Designing a minibinder against an N-acetyltransferase domain-containing protein

The site on this N-acetyltransferase domain-containing protein posed a problem of mixed chemistry. Nonpolar side chains and exposed backbone lay along short helices and loops, bordered by arginines and glutamates. A binder had to cover the greasy surface while leaving the polar groups with partners or access to water.

Target sequence: MAIRNRMPPWHENFSLPNGRTLLLRPIRPEDGPPLQGAFSLLGPEEIRARFVRSSAEITPEMVQRLTHPNPKSEIVLVAAEQLPPGEALVGAVARAALVPGTRQAEYTILVSSFVAGQGLGRQLMRKLVKWARRKYLDCLYGDVLQSNLPMLQLAESLGFKPQPHPDSPELVRMVLELDA

Starting binder, a helical chain of 93 residues: SDEEKRADLKRILRRLKIAKPYVKMLFQRYKDNEELKKKFDELIGAFSDTISYIEENPDSDPKKVLEKVNEKLEDASKKQKKFFEVYSRLAAQ

Backbone model:
């Protein structure tokens, strides 16, 4: 059977600076509980702001969407421990999805605070850009908090350009124009 | 508003009730490590203390409850950082 466009069978190792190795792979339904657990932990921004609601939170509904991608229109990758899905700690998740009726895709990348800042987001973003180029899309974009300087800098380093967000002044729309 | 603060407290409670068993699961992988056990006990204690405080004060002034809960969350965050520093070292071996 030809490899179907919805889910590649590949896996890729990613070495963290401390010598720890994570597996980059397509998400599996079994990753739901580990993903929910990892992102229920306290983040630095929540503590600095003194209010939990001022920080990004991954909801059960978001976990359900991430673990059940439509392979024709979405890609969802995780960085996880080298253990079976469901048992593996999930340190990061990255999603890109076609915007219906357009040739654009929206991305979301979430990196757990205990693996943040170690190059994982960059590697996952490169995979999303590659996916978008293979789909011959016009652009890939993501909405990033103005306060999230590391993520803004990461996106800029990959060629994304900032635009004002149409509805939310606290967000910046980071757009990568693709050569289609 | 008081209703927004009560919603925040419910959200915090839900997150901690998910985080607590998750940390217990991670600890089981290295359950014989005494350094991790110490950090685990401190972290679980901080989560449990915060959960109990919220649940024992359902009719209290939500502003006062949330202020105290935020102090407890700052303490829990420090203990969480220490737990994961040790965990990450063990996982890298």
């Amino acid at each position: 059977m030809a490899i179907r466009n919805r889910m590649p069978p590949w896996h890729e190792n990613f070495s963290l600076p401390n010598g720890r190795t994570l597996l980059l792979r397509p998400i599996r339904p079994e990753d739901g509980p580990p993903l929910q657990g990892a992102f229920s932990l306290l983040g630095p921004e929540e503590i600095r702001a003194r209010f939990v609601r001022s920080s990004a939170e991954i909801t059960p509904e978001m976990v359900q969407r991430l673990t059940h991608p439509n392979p024709k229109s979405e890609i969802v990758l995780v960085a996880a421990e080298q253990l079976p899905p469901g048992e593996a700690l999930v340190g990061a998740v990255a999603r890109a999805a076609l915007v219906p009726g357009t040739r654009q895709a929206e991305y979301t990348i979430l990196v757990s605070s205990f693996v943040a800042g170690q190059g994982l987001g960059r590697q996952l973003m490169r995979k999303l850009v590659k996916w978008a180029r293979r789909k011959y899309l016009d652009c890939l974009y993501g909405d990033v908090l103005q306060s999230n300087l590391p993520m803004l800098q990461l996106a800029e380093s990959l060629g994304f350009k900032p635009q004002p967000h149409p509805d939310s002044p606290e967000l910046v729309r980071m757009v990568l124009e693709l050569d289609a | 508003s008081d209703e927004e603060k009560r919603a925040d407290l419910k959200r915090i409670l839900r997150r901690l009730k998910i985080a607590k068993p998750y940390v217990k699961m991670l600890f089981q992988r290295y359950k014989d490590n005494e350094e991790l056990k110490k950090k685990f006990d401190e972290l679980i204690g901080a989560f449990s203390d915060t959960i109990s405080y919220i649940e024992e004060n359902p009719d209290s002034d939500p502003k006062k409850v949330l202020e105290k809960v935020n102090e407890k969350l700052e303490d829990a965050s420090k203990k969480q950082k220490k737990f994961f520093e040790v965990y990450s070292r063990l996982a890298a071996q």

All structures and outcomes here were computed, with no affinity measurement behind them. At each step a script applied one or more swaps to the baseline, meaning the best design up to that point. Swaps always refer to binder residues.

Step 1. The swap p.Ser88Asp replaced a helix 3 serine that only grazed target Asn18 and Arg20. The variant was a better predicted binder and became the baseline. Asp88 hydrogen-bonded to Asn18 and lay against Arg20 in a salt bridge. Its carboxylate probably suited this basic edge better than a short, neutral hydroxyl did.

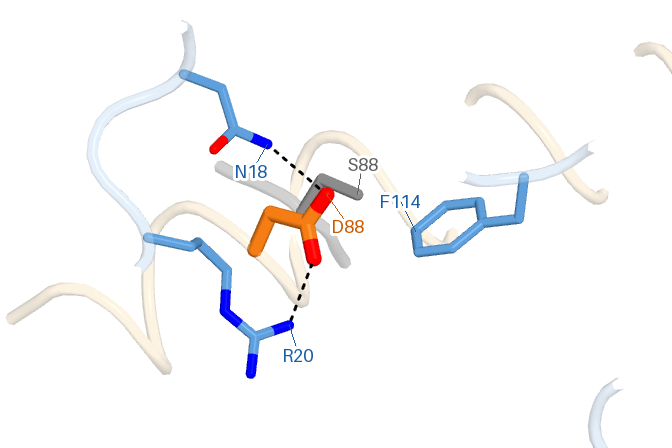
Close-up of p.Ser88Asp, with the old side chain gray, the new one orange, and target Asn18, Arg20 and Phe114 blue. Here and below, any dashes link polar atoms that lie close in one sampled model; some don't hold up in repeat predictions, and the text doesn't count them.

Step 2. Next along helix 3, p.Arg89Lys changed a residue with no lasting target contact. The ranking hardly moved, and the baseline stood. Lysine found no partner either, so keeping the charge at a position outside the interface probably changed little.

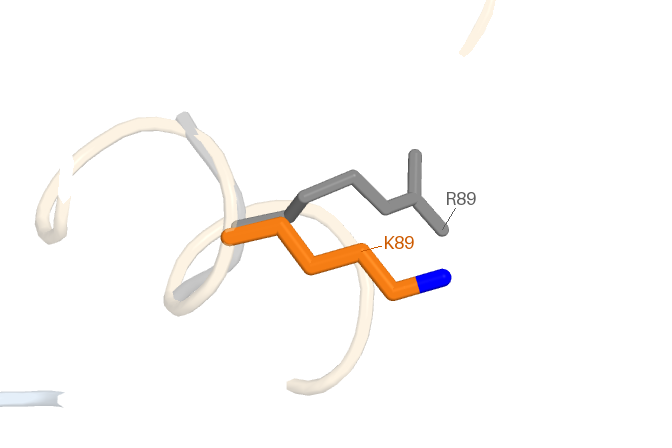
Close-up of p.Arg89Lys, with no target residue near enough to draw.

Step 3. In p.Ala19Arg/p.Leu66Asp, the helix 1 alanine had rested on target Ser40 and hydrogen-bonded to it through the backbone, while the helix 3 leucine had no regular target partner. The pair came out far behind in the prediction and was dropped. Arg19 reached target Ser40 and Leu41 but lacked the hydrogen bond, and Asp66 stayed off the interface. Arginine may have crowded a close approach, or aspartate may have destabilized the binder's fold.

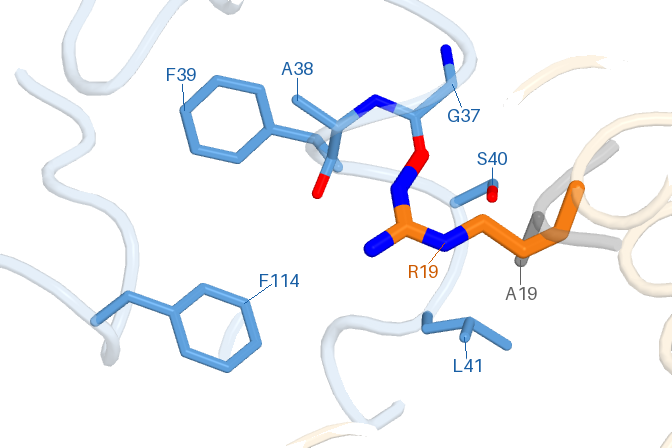
The p.Ala19Arg swap beside target Gly37 through Leu41 and Phe114.

Step 4. With p.Asp88Ile, a nonpolar side chain replaced the aspartate that engaged target Asn18 and Arg20. The design ranked lower, so Asp88 stayed. Isoleucine leaned on target Phe114 instead, and binder Arg29 lost touch with target Leu83. The new nonpolar contact apparently could not repay the missing hydrogen bond and salt bridge, in keeping with aspartate's advantage over serine.

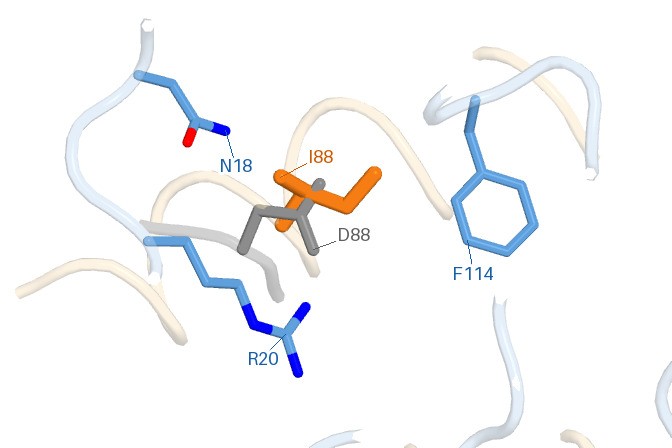
The p.Asp88Ile swap with target Asn18, Arg20 and Phe114.

Step 5. Both swaps in p.Asn70Phe/p.Leu73Met fell on helix 3, where Asn70 had brushed target Ile47 and Leu73 had sat against target Leu42. The modelled interface improved, and both were carried forward. Phe70 spread across target Ile47, Arg50 and Val52, and Met73 also met Ile47. Elsewhere, binder Glu74 gained a salt bridge to Arg50, and binder Arg11 moved against the like-charged target Arg53. Fuller burial of the patch around Ile47 was the likely benefit, though neither swap could be credited alone.

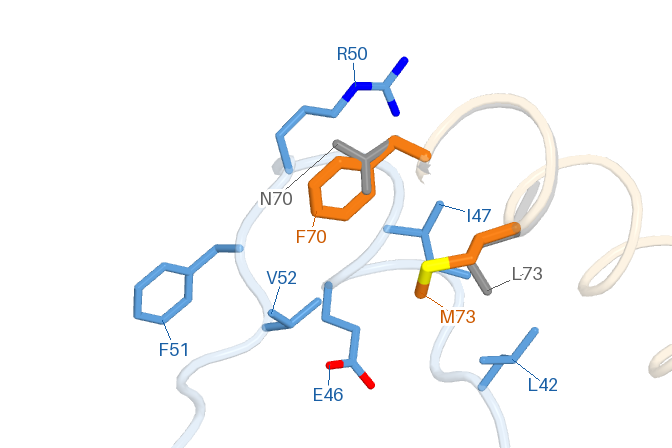
The p.Asn70Phe/p.Leu73Met pair with target Leu42, Glu46, Ile47, Arg50, Phe51 and Val52.

Step 6. Near the end of helix 3, p.Ala91Trp enlarged a residue that touched target Arg20. The variant finished about level in the prediction and was not kept. Trp91 contacted target Arg20, Leu22, Glu81 and Leu89 and hydrogen-bonded to the backbone of Thr21. The contacts did not explain why this wider footprint brought no gain.

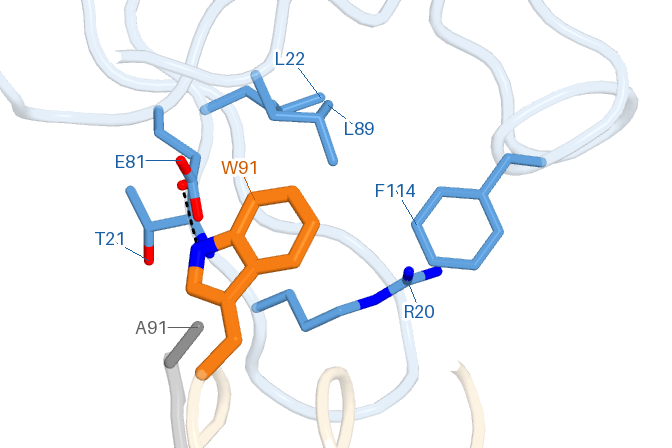
The p.Ala91Trp swap among target Arg20, Thr21, Leu22, Glu81, Leu89 and Phe114.

Step 7. On helix 1, p.Glu4Gln/p.Leu16Asp changed a glutamate salt-bridged to target Arg53 and a leucine that skimmed target Leu42. The result was a poorer predicted binder, and the baseline held. Neither new residue kept a target contact. Binder Arg15 lost its hydrogen bond to the target Ser40 backbone, and binder Arg11 shifted from target Arg53 to Val52. The lost salt bridge could have mattered, or a charge at position 16 could have unsettled the helix.

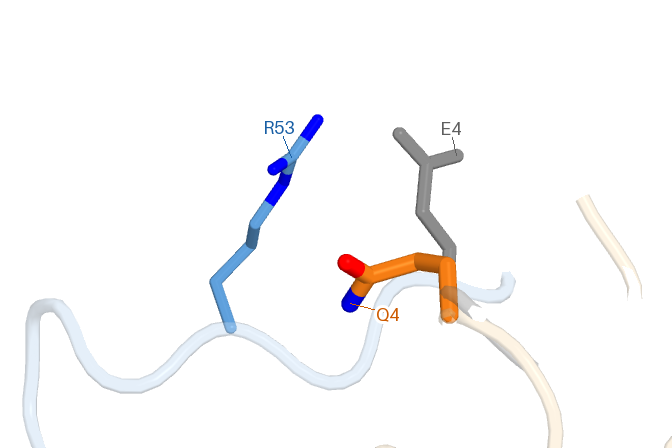
The p.Glu4Gln swap with target Arg53.

Step 8. The pair p.Leu16His/p.Ile18Asn replaced the same leucine near target Leu42 and an isoleucine lying on target Gln36 and Ser40. It ranked lower and was discarded. His16 still skimmed Leu42, but Asn18 only grazed target Gln36, Gly37 and Ser40. Binder Arg15 again lost its bond to the Ser40 backbone, although binder Phe70 gained contact with target Phe51. Making these two positions polar probably loosened the seating of helix 1.

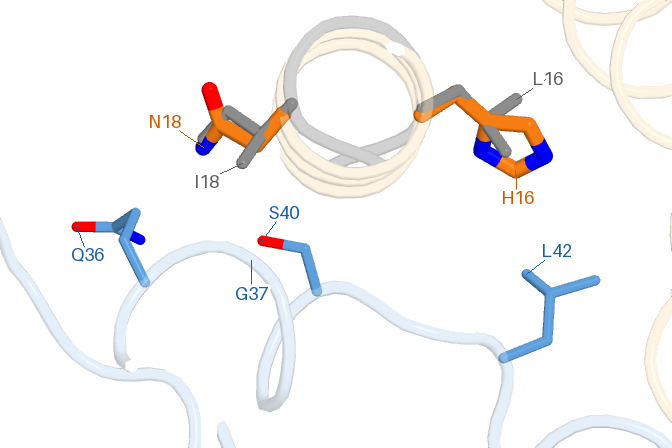
The p.Leu16His/p.Ile18Asn pair with target Gln36, Gly37, Ser40 and Leu42.

Step 9. Further along helix 1, p.Tyr22Lys/p.Val23Met changed a tyrosine covering target Pro34, Gly37, Ala38 and Leu41, and a valine just within reach of Leu41. The modelled interface deteriorated sharply, and neither swap was kept. Lys22 made only glancing contact with target Pro34, Gly37 and Leu89, and Met23 held none. Binder Arg15 also lost its hydrogen bond to the Leu41 backbone. A flexible, charged chain seemed a poor substitute for a flat ring over this shallow surface, though Met23 may have contributed.

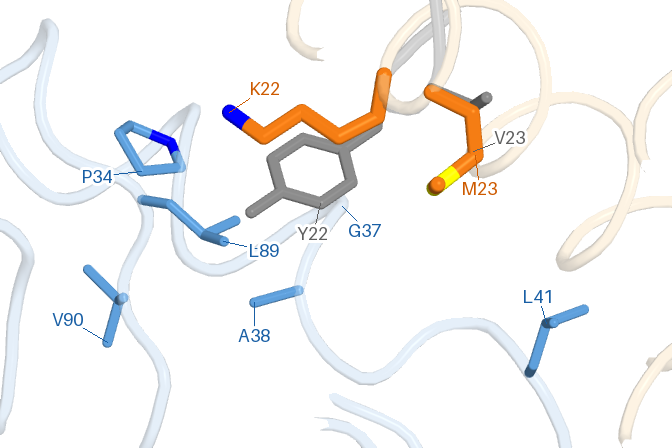
The p.Tyr22Lys/p.Val23Met pair with target Pro34, Gly37, Ala38, Leu41, Leu89 and Val90.

Step 10. In p.Phe84Trp/p.Ala91His, the helix 3 phenylalanine had nestled against target Leu41 and Phe114, and the alanine against target Arg20. This design ranked far lower and was set aside. Both positions kept their partners, and Trp84 added target Leu89. However, binder Phe70 came away from target Ile47, and binder Tyr87 no longer lay against target Glu81. Since position 91 had tolerated tryptophan, the likelier cause was the larger ring at 84 displacing helix 3, but this was not tested alone.

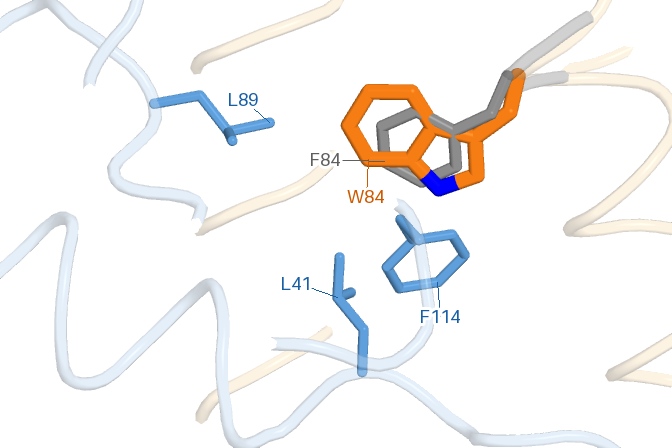
The p.Phe84Trp swap with target Leu41, Leu89 and Phe114.

Step 11. The single swap p.Glu4Met replaced the glutamate paired with target Arg53. Predicted binding was essentially unchanged, and Glu4 remained. Met4 had no stable target contact, while binder Arg29 gained a hydrogen bond to the target Glu87 backbone. The salt bridge thus appeared dispensable, which pointed to Asp16 as the more probable liability in step 7.

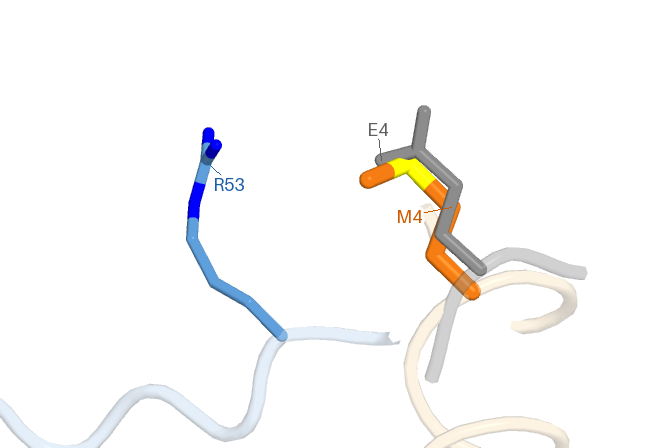
The p.Glu4Met swap with target Arg53.

Step 12. With p.Tyr22Phe, the hydroxyl was removed from the ring over target Pro34, Gly37, Ala38 and Leu41. The variant ranked alongside the baseline, which kept its tyrosine. Phe22 preserved those contacts and added target Leu89. Taken with step 9, this suggested that the ring did the useful work and the hydroxyl was optional.

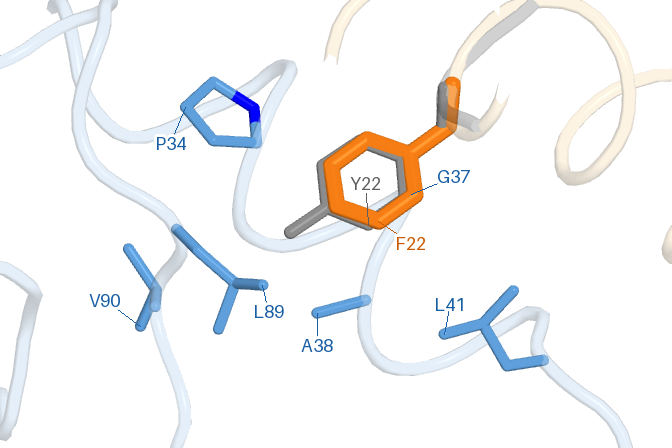
The p.Tyr22Phe swap with target Pro34, Gly37, Ala38, Leu41, Leu89 and Val90.

Step 13. Toward the end of helix 1, p.Arg29His replaced an arginine resting on target Leu83. It came out ahead in the prediction and joined the baseline. His29 touched both Leu83 and target Glu87 and hydrogen-bonded to the Glu87 backbone. Binder Met25 also settled against Glu87, while binder Arg11 left target Arg53 and binder Ala19 eased off target Ser40. The compact ring may have fitted this loop more closely. The hydrogen bond alone seemed insufficient, since Arg29 had made one to the same backbone in steps 11 and 12 without a gain.

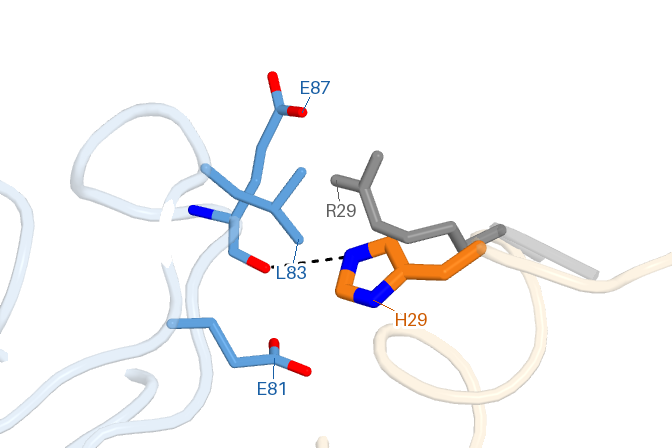
The p.Arg29His swap with target Glu81, Leu83 and Glu87.

Step 14. The pair p.Leu26Met/p.Glu67Lys altered a helix 1 leucine lying against target Leu89 and a helix 3 glutamate at the fringe of target Arg50. The variant was a far poorer predicted binder and went no further. Met26 still met Leu89, as binder Tyr22 now did, and Lys67 had no lasting partner. These contacts did not account for so large a drop. Charge reversal near Arg50 and methionine's greater flexibility were both possible causes.

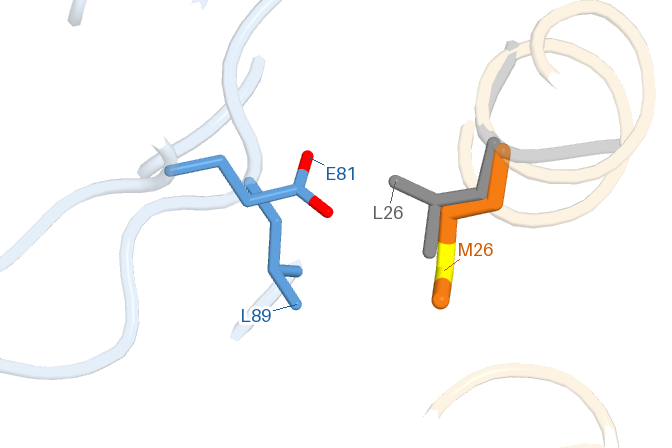
The p.Leu26Met swap with target Glu81 and Leu89.

Step 15. In helix 2, p.Glu34Pro changed a residue that did not engage the target. The prediction was much the same, and the baseline was retained. Pro34 also stayed clear of the interface. Proline often disrupts helices, but it may have been tolerated here because it sat near the start of one.

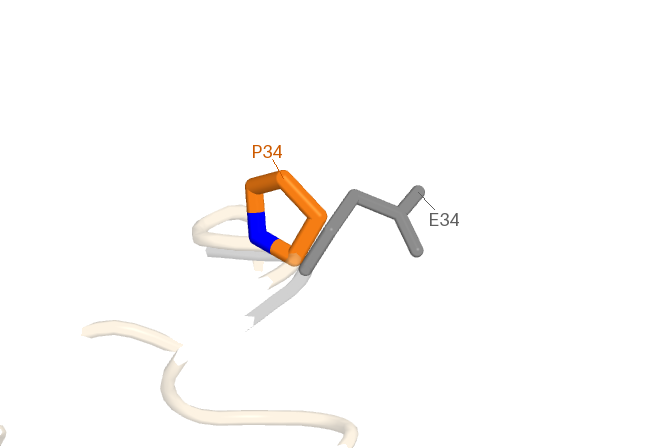
Close-up of p.Glu34Pro, with no target residue within drawing range.

Step 16. The swap p.Ser60Lys added a charge at a binder loop position with no regular target contact. The design ranked about equal and was not adopted. Lys60 gained no partner and presumably faced solvent.

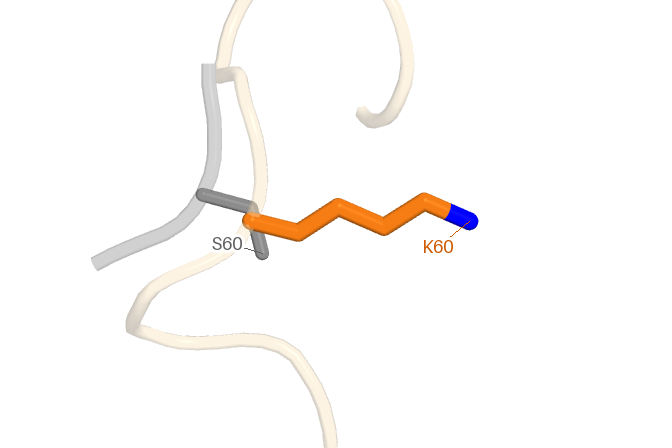
Close-up of p.Ser60Lys, with no target residue close enough to show.

Step 17. With p.Glu67Asp, the acidic side chain that grazed target Arg50 was shortened. The variant came out roughly even in the prediction, so Glu67 stayed. Asp67 formed a salt bridge with Arg50, but binder Phe70 lost contact with target Ile47. The gain and the loss may have cancelled.

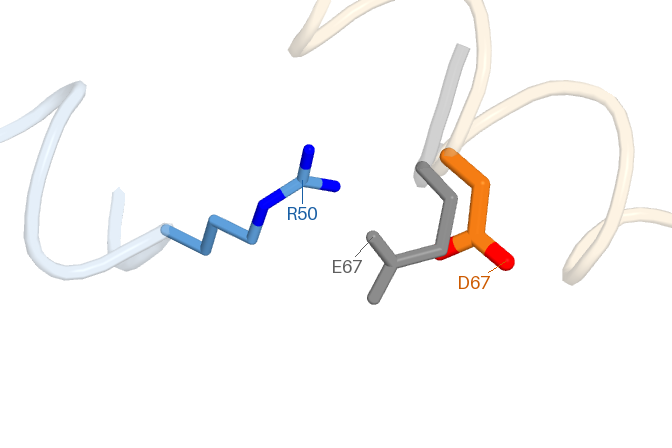
The p.Glu67Asp swap with target Arg50.

Step 18. In p.Phe70Met/p.Phe84Arg, two helix 3 rings were replaced, the first lying on target Ile47, Arg50 and Val52 and the second on target Leu41. The modelled interface deteriorated, and both phenylalanines were retained. Met70 kept Ile47 and Arg50 but missed Val52, while Arg84 left Leu41 for target Phe114. Binder Arg15 gained a hydrogen bond to the target Phe39 backbone and closer contact with Ser40. Thinner cover of the nonpolar patches probably outweighed those additions, though each swap's share was unresolved.

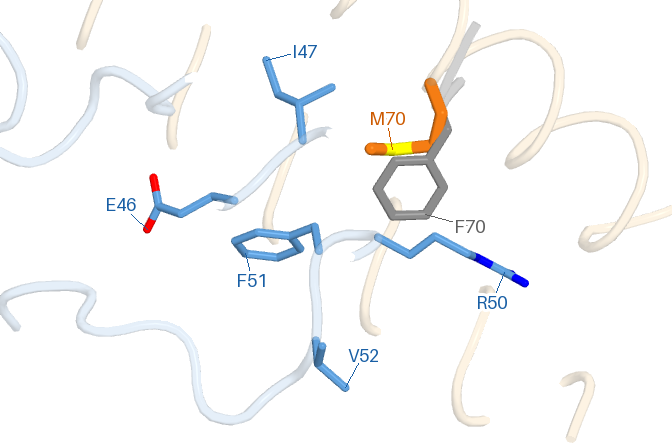
The p.Phe70Met swap with target Glu46, Ile47, Arg50, Phe51 and Val52.

The best design overall was the baseline set in step 13, carrying p.Arg29His/p.Asn70Phe/p.Leu73Met/p.Ser88Asp. It ranked far higher than the starting binder, and its interface was predicted with confidence.

Final sequence: SDEEKRADLKRILRRLKIAKPYVKMLFQHYKDNEELKKKFDELIGAFSDTISYIEENPDSDPKKVLEKVFEKMEDASKKQKKFFEVYDRLAAQ

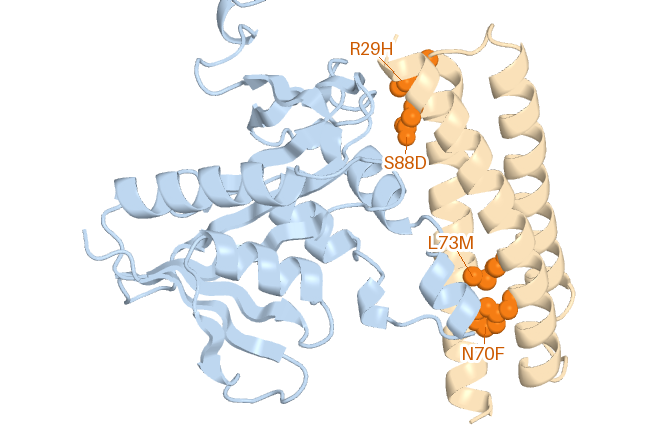
The whole final complex, with the target pale blue, the binder pale orange, and side chains that differ from the start as orange spheres.

The predictions favored a binder that met this target mainly through helices 1 and 3. On helix 1, that meant an aromatic ring at position 22, either tyrosine or phenylalanine, over target Pro34, Gly37, Ala38 and Leu41, and histidine at 29 against the target loop bearing Leu83 and Glu87. The best design also kept nonpolar Ile18 and Leu26, a small Ala19 beside target Ser40, and Arg15, which bonded to the target backbone at Ser40 and Leu41 and paired with target Glu46.

On helix 3, the predictions favored Phe70 and Met73 together around target Ile47, phenylalanine at 84 on target Leu41, and aspartate at 88 facing target Arg20. They argued against trading that aspartate for isoleucine. Other changes to avoid were seen only in pairs, so their individual costs remained uncertain: polar residues at binder positions 16 and 18, arginine at 19, lysine at 22, tryptophan or arginine at 84, aspartate at 66, and methionine at 26 with lysine at 67. Single swaps away from the interface made little difference, and neither extra bulk at 91 nor an added salt bridge at 67 was enough to improve predicted binding.